Interviewer: The target is a chemotaxis phosphatase CheX-like protein from Pseudonocardiaceae, with the sequence MTEALPVPKQVRDVLSDLFNKDVTVNIADVPSADDVSAVAVYTRDPGMTLHGVIGFDLQLAANAAAAMGLVPPGGAEACVEDGELSGLLTDILKEVCNILTVLFTRDGGPHVKFNALYTPAAAITGDIRPHLAALGNRLDLKVDIAGGYKGGMLSVVATP

The starting minibinder is MSAEEAEEELRELIQEYLREAREIQKEARKKGDEGELFEEIKKLQEKMEPKFEKAYAALRAAAQ

Folding the sequences together gives this model.
């Protein structure tokens, strides 16, 4: 049985509710592995079995964290210019990812937990990268956030 | 207030916010009530927004 993915509207609504800002999403192509700068890993019981991953490019990672943490857009812009998240935005992005567990949650489905966030890109381990590249059970979106924030690429990839 | 002091107060405020958000998520997970999760996060953001506005204003003032 293929694990269910959210639909684009569900992703839009969750992000909009989380940021308390208008969010738009559009279906996009699978991003290049080089463009993914942060990966959230989700597991299910028993045995902390890998359930899925959510990948972010740097721009979305920084701007989603800033929007969640009520950090002005300039703070996200600075991280993008630096090429990696600040410690502060990393902490905020972890909480974003913890809440995004709802995207894998279904009535009657397994109990899914946020396990870890891997960032910057060099920290994304070789056992995680194949899941980012997996075809078939994935949703790839271009995300735009209102309020002066920039958008970016989001990938939701579930195990078969 | 110095820029350093303003930055420290902002950092502490953000950590308080993140701790409260994490607790809301934990409680919603225990209850199995995802709809209430987003309502509680929205209430927290509304409570914290004026505190952040003051903190960022103080930081801007200290930088001049």
């Amino acid at each position: 049985m293929t694990e269910a993915l959210p639909v684009p509207k569900q992703v839009r609504d969750v992000l909009s509710d989380l940021f308390n800002k208008d969010v738009t999403v559009n279906i996009a192509d699978v991003p290049s592995a080089d463009d993914v700068s942060a990966v959230a890993v989700y597991t299910r019981d028993p045995g902390m079995t890998l359930h899925g991953v959510i990948g972010f490019d740097l721009q979305l990672a920084a701007n989603a964290a800033a929007a969640m943490g009520l950090v002005p857009p300039g703070g996200a812009e600075a991280c993008v210019e630096d090429g990696e998240l600040s410690g502060l935005l990393t902490d905020i992005l972890k909480e974003v990812c913890n809440i995004l567990t709802v995207l894998f949650t279904r009535d009657g489905g397994p109990h899914v937990k946020f396990n870890a966030l891997y960032t910057p890109a060099a920290a994304i381990t070789g056992d995680i990268r194949p899941h980012l590249a997996a075809l078939g059970n994935r949703l790839d979106l271009k995300v735009d956030i209102a309020g002066g924030y920039k958008g970016g690429m989001l990938s939701v990839v579930a195990t078969p | 207030m110095s820029a350093e002091e303003a930055e420290e107060e902002l950092r502490e405020l953000i950590q308080e916010y993140l701790r409260e958000a994490r607790e809301i998520q934990k409680e919603a997970r225990k209850k199995g009530d995802e709809g209430e999760l987003f309502e509680e996060i929205k209430k927290l953001q509304e409570k914290m927004e004026p505190k952040f506005e003051k903190a960022y204003a103080a930081l801007r003032a200290a930088a001049q």

Designer: All structures and binding effects here are computed predictions, not measurements.

Interviewer: The first trial edits the binder with Q25R+Q45K+Y56E. Gln25, in helix 1, hydrogen-bonds to target Asn98. In helix 2, Gln45 and Tyr56 bond to the backbone of target Leu18 and Leu70, respectively. What happens to affinity?

Designer: Predicted affinity falls, and no reliable binding mode emerges. Putting a charge where Tyr56 lay against target Val71 and Pro72 may hurt, but the edits can't be separated.

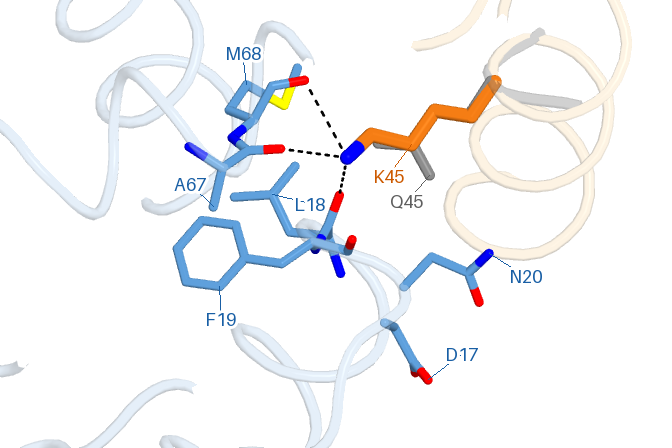
Q45K near target Leu18 and Met68, with the old side chain gray, the new one orange and target residues blue. Throughout, dashed lines are the polar contacts of just the one model drawn; the text goes by what most predictions agree on, which may be fewer bonds.

Interviewer: Next is R22L+Q25H+L37M+Q45V. Arg22 forms a salt bridge with target Glu95, Leu37 grazes target Ile99 and Val102, and both glutamines make the bonds just described. Is this a stronger binder?

Designer: No, it's predicted to be weaker, with an uncertain placement. Leucine and valine side chains can't form salt bridges or hydrogen bonds, which may explain it. The starting design remains the template.

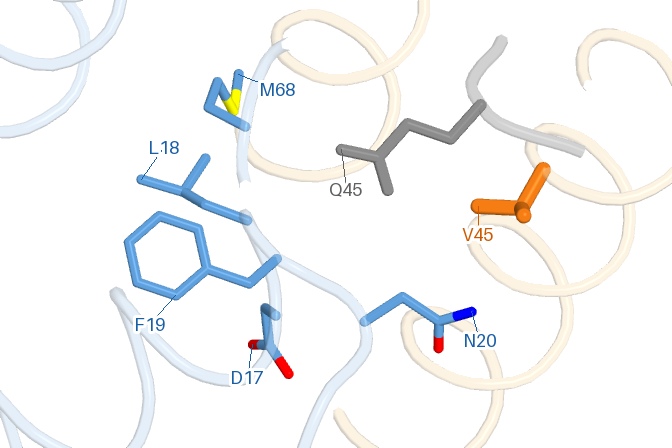
Q45V near target Leu18, Phe19 and Met68.

Interviewer: Take I14N+Q25R. Ile14 rests against target Leu88 and Ile92, while Gln25 meets target Asn98 and Ile99. Upgrade or downgrade?

Designer: A large predicted upgrade, and it becomes the template. Arg25 keeps both partners and adds a salt bridge to target Glu95, while binder Arg29 gains a bond to the backbone of Asn98. Asn14 retains only Leu88. Arginine's reach and charge plausibly suit this spot, though Asn14 may share the credit.

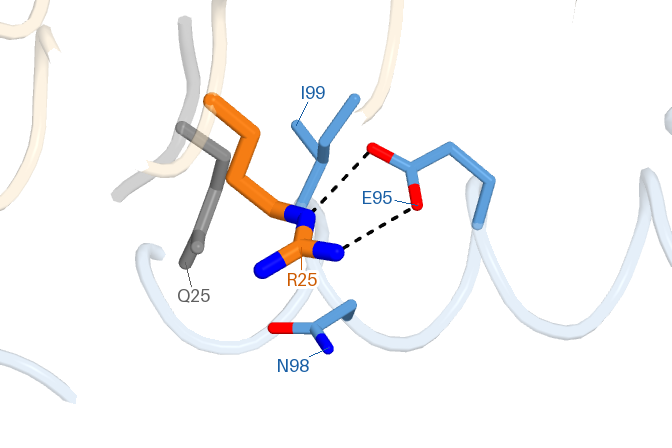
Q25R beside target Glu95, Asn98 and Ile99.

Interviewer: How would N14S+L18Q fare against that template? Asn14 touches target Leu88, and the binder's Leu18 sits against target Asp91 and Ile92.

Designer: Likely far worse, and the model can't place it with confidence. Both edits probably reduce coverage of the greasy Leu88 and Ile92 patch, one by shrinking and the other by turning polar.

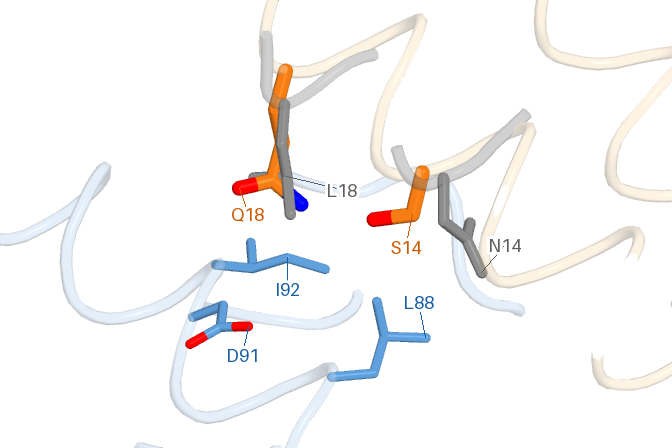
N14S and L18Q near target Leu88, Asp91 and Ile92.

Interviewer: Consider R22H+E34A+Y56F. Arg22 now only brushes target Asp91 and Glu95, Glu34 leans on target Val102, and Tyr56 on target Pro72. How does engagement change?

Designer: It weakens sharply in the prediction, leaving no dependable complex to inspect. The variant gives up a positive charge near two acids, some bulk and a hydroxyl, and any of these could matter.

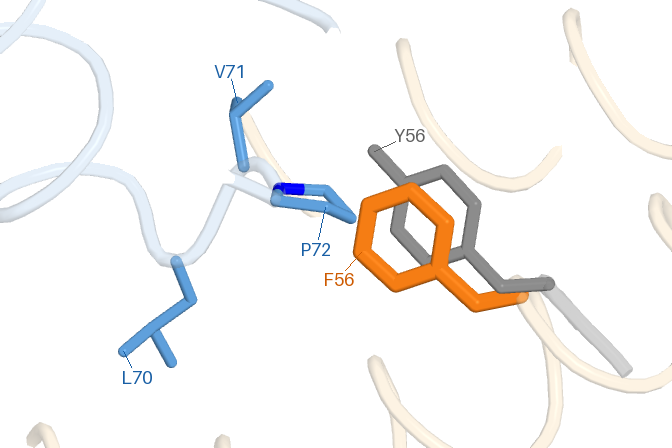
Y56F near target Leu70, Val71 and Pro72.

Interviewer: In Y17W+F38M, Tyr17 lies along target Met68, Gly69 and Leu70, bonding to the Met68 backbone. Phe38 covers target Val14, Asp17, Leu18 and Ile99. Better or worse than the template?

Designer: Far worse, as modelled. Trp17 reaches Ile92 but loses Leu70 and the hydrogen bond, and Met38 loses Ile99. Tryptophan may be too bulky here, and flexible methionine may fill the hydrophobic site less well than a ring.

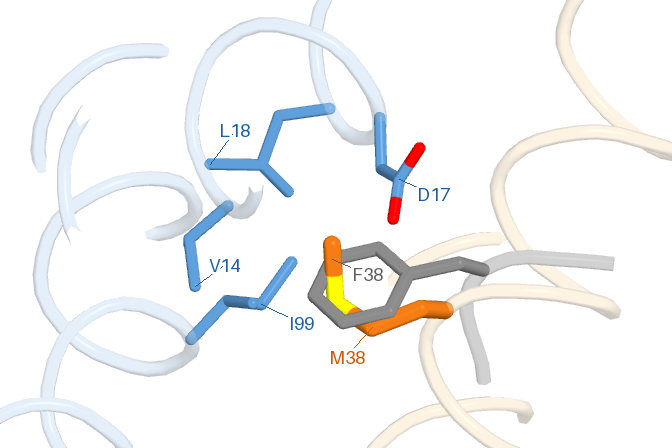
F38M among target Val14, Asp17, Leu18 and Ile99.

Interviewer: What does R25K+E34I+Y56F do to affinity? Arg25 holds target Glu95 and Asn98, Glu34 touches target Val102, and Tyr56 target Pro72.

Designer: Computed affinity drops steeply. Ile34 and Phe56 keep their partners. Lys25 still bonds to Asn98 but loses the Glu95 salt bridge, and binder Arg29 loses its bonds to Asn98. I suspect lysine can't sustain the network that arginine's broad, forked tip allows.

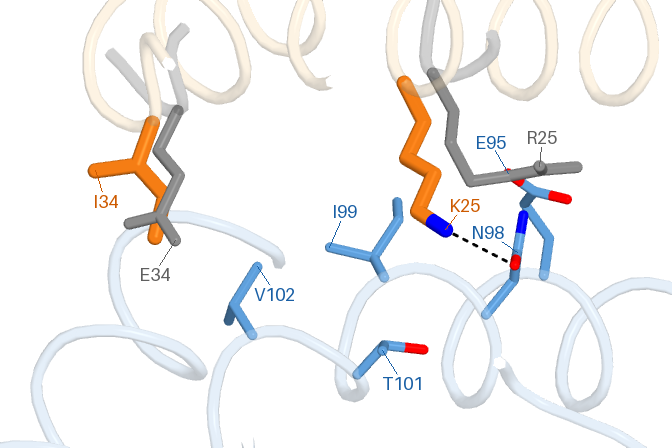
R25K and E34I near target Glu95, Asn98, Ile99 and Val102.

Interviewer: Now R11E+Y17L+R22K, all in helix 1. Arg11 has no lasting target contact, Tyr17 bonds to target Met68, and Arg22 skims target Asp91 and Glu95. Is it stronger?

Designer: Yes, it's predicted to be stronger, and it's the new template. Glu11 stays largely clear, Leu17 contacts Gly69 and Leu70, and Lys22 settles against Glu95. Binder Ile41 and Gln45 now engage Met68, perhaps because leucine leaves them room. The gain comes despite losing Tyr17's hydrogen bond and Arg25's bond to Asn98.

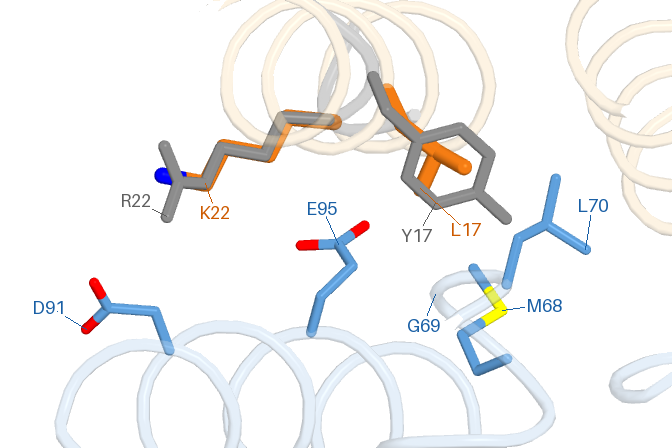
Y17L and R22K near target Met68, Gly69, Leu70 and Glu95.

Interviewer: Is L17A+A21V+F38Y+Y56R an upgrade or a downgrade? Leu17 meets target Gly69 and Leu70, Ala21 grazes target Met68 and Glu95, Phe38 fills its hydrophobic site, and Tyr56 touches target Pro72.

Designer: A large predicted downgrade, without a trustworthy binding mode. Alanine could leave a gap, valine could crowd, and the added hydroxyl and charge may sit badly against nonpolar partners.

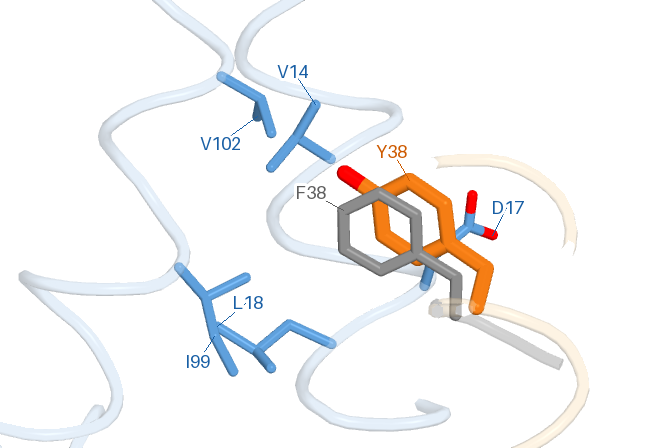
F38Y, laid onto the earlier design's pose, near target Val14, Leu18 and Ile99.

Interviewer: How would Q15R+I24V+E39R+F52I fare? Of the old residues, only Phe52 steadily touches the target, at Leu70.

Designer: Likely better, and all four edits enter the template. Arg15 lies against target Leu88 and forms a salt bridge with Asp91. Ile52 keeps Leu70, while Val24 and Arg39 stay off the interface. Binder Asn14 now bonds to the backbone of Gly69 and Leu70. These new polar links probably help, though no edit is tested alone.

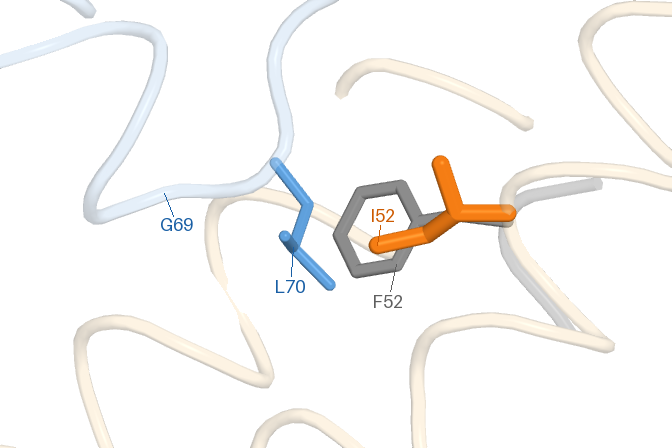
F52I beside target Gly69 and Leu70.

Interviewer: How does M48F+E49A+A61V change engagement? Met48 and Glu49 only brush target Leu70, and Ala61 has no steady partner.

Designer: Predicted engagement is about unchanged, so the template stays. Phe48 and Ala49 still just skim Leu70, and Val61 makes no lasting contact. These positions seem too peripheral to matter much.

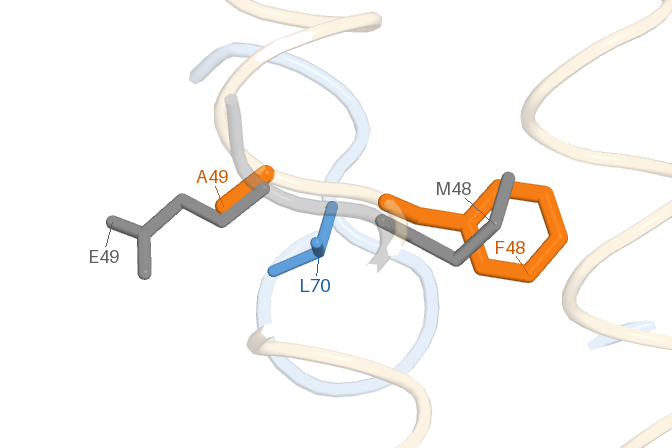
M48F and E49A near target Leu70.

Interviewer: Would G35K+I41L+Q45K bind better or worse? Gly35 is off the interface, Ile41 rests on target Met68, and Gln45 bonds to the backbone of target Leu18 and Met68.

Designer: Neither; it's predicted to be about the same and isn't kept. Lys35 finds no partner, and Leu41 makes only light contact. Lys45 preserves both bonds, probably because lysine can also donate to backbone carbonyls. So Q45K, part of the first trial's loss, is tolerated in this setting.

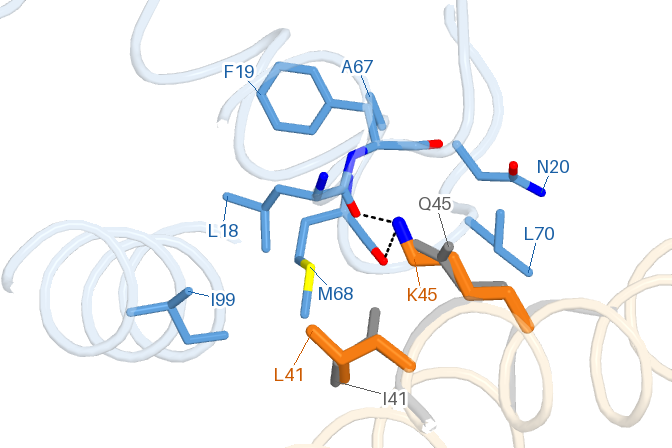
Q45K and I41L near target Leu18, Met68 and Ile99.

Interviewer: With R29S+F38H, Arg29 starts out bonded to the side chain and backbone of target Asn98, and Phe38 spans target Val14, Asp17, Leu18 and Ile99. What happens to affinity?

Designer: It falls a long way in the prediction. Ser29 loses hold of the target, and His38 keeps only Asp17. Serine is presumably too short and histidine too polar, and either could drive the loss.

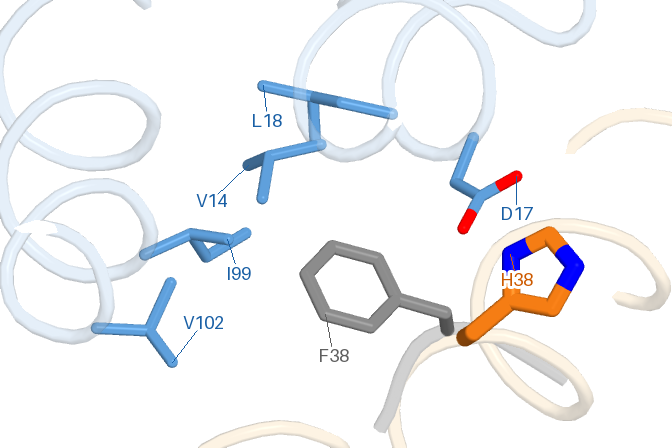
F38H among target Val14, Asp17, Leu18 and Ile99.

Interviewer: Is K30R+E34V+I41L a stronger binder? Lys30 has no regular partner, Glu34 touches target Val102, and Ile41 target Met68.

Designer: No, it's expected to bind about as well, and the template stands. Arg30 stays free, Val34 keeps Val102, and Leu41 loosens on Met68. Position 34 apparently doesn't need its charge.

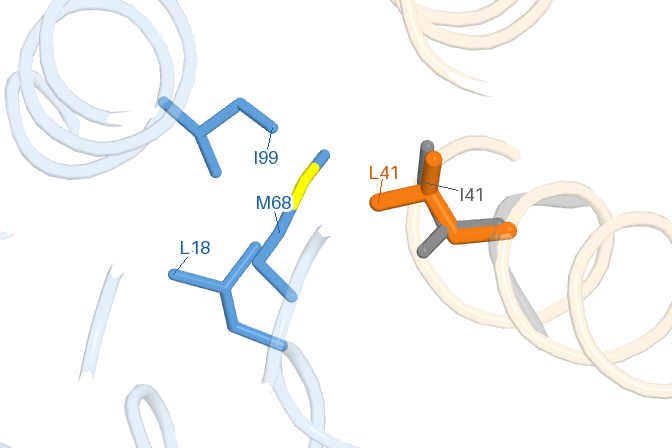
I41L near target Leu18, Met68 and Ile99.

Interviewer: Then there's E11D+L17S+A21E. Glu11 now grazes target Leu88, Leu17 lies on target Gly69 and Leu70, and Ala21 sits close to target Met68 and Glu95. Upgrade or downgrade?

Designer: A steep predicted downgrade, with no clear placement. Serine gives up hydrophobic bulk, and a glutamate at 21 could both crowd the interface and repel Glu95.

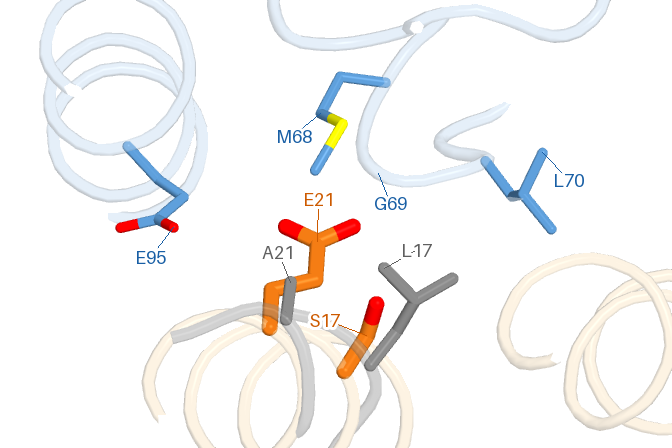
L17S and A21E, laid onto the earlier design's pose, near target Met68, Leu70 and Glu95.

Interviewer: How would K22R+I41M+E49N fare? Lys22 contacts target Glu95, Ile41 target Met68, and Glu49 just reaches target Leu70.

Designer: Likely far worse, and the model finds no convincing complex. The contacts don't explain such a drop from mild edits, especially as earlier templates carried Arg22.

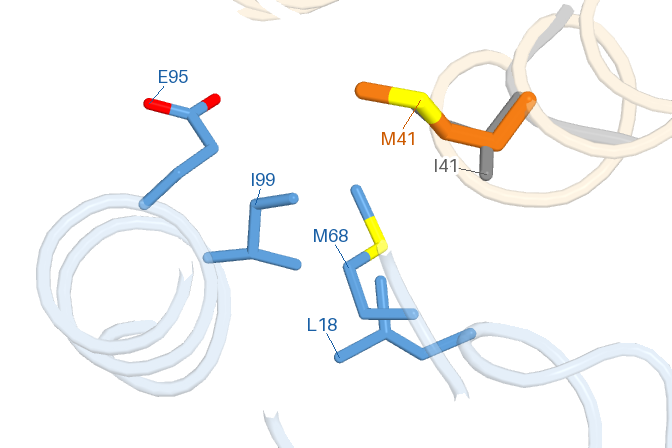
I41M, laid onto the earlier design's pose, near target Leu18, Met68 and Ile99.

Interviewer: How does E7K+E34V+I41L affect engagement? Glu7 is away from the target, while Glu34 and Ile41 touch target Val102 and Met68.

Designer: Modelled engagement stays about level, so nothing is carried forward. Lys7 remains clear, Val34 keeps Val102, and Leu41 again sits loosely. Binder Leu37 and Phe38 lose touch with Ile99 and Val14, respectively, as in every Leu41 variant, apparently at little cost.

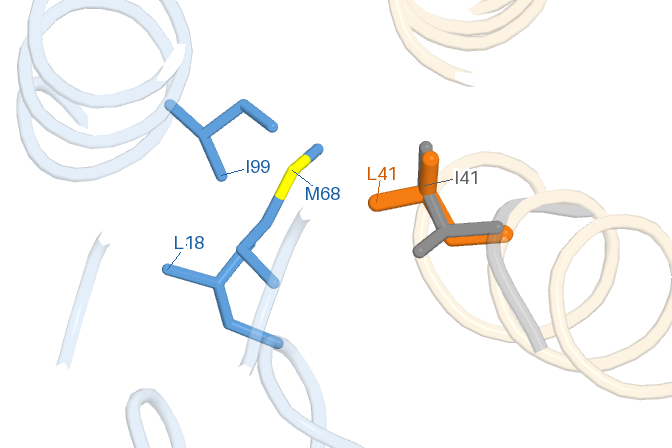
I41L beside target Leu18, Met68 and Ile99.

Interviewer: Which design is best overall?

Designer: The one combining I14N+Q25R, R11E+Y17L+R22K and Q15R+I24V+E39R+F52I. It's predicted to bind far better than the start, with a confidently modelled interface. Its sequence is MSAEEAEEELEELNRELLREAKEVRKEARKKGDEGELFREIKKLQEKMEPKIEKAYAALRAAAQ

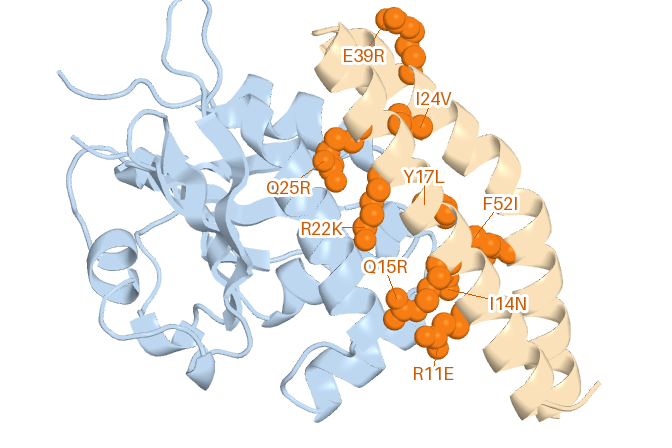
The final complex, with the target pale blue, the binder pale orange and side chains that differ from the start as orange spheres.

Interviewer: What does this target want from a binder?

Designer: Since the edits came in groups, each preference is an inference. The predictions favor positive side chains along helix 1: Arg15 for target Asp91, Lys22 and Arg25 for Glu95, and Arg29 for Asn98. They favor hydrophobic contact from binder Leu18 on target Ile92, Phe38 on target Val14, Leu18 and Ile99, and Ile41 or leucine near Met68. Binder Leu17, Ile52 and Tyr56 cover the target's Gly69 to Pro72 stretch. Hydrogen-bond donors, Asn14 and either glutamine or lysine at 45, suit the target's exposed backbone.

Binder position 34 accepts glutamate or valine, and 48, 49 and 61 show some latitude. The predictions argue against shortening Arg25 or Arg29, replacing Phe38 or Tyr56, putting a tiny or very bulky residue at 17, making 18 polar, or enlarging Ala21, particularly with an acid beside target Glu95.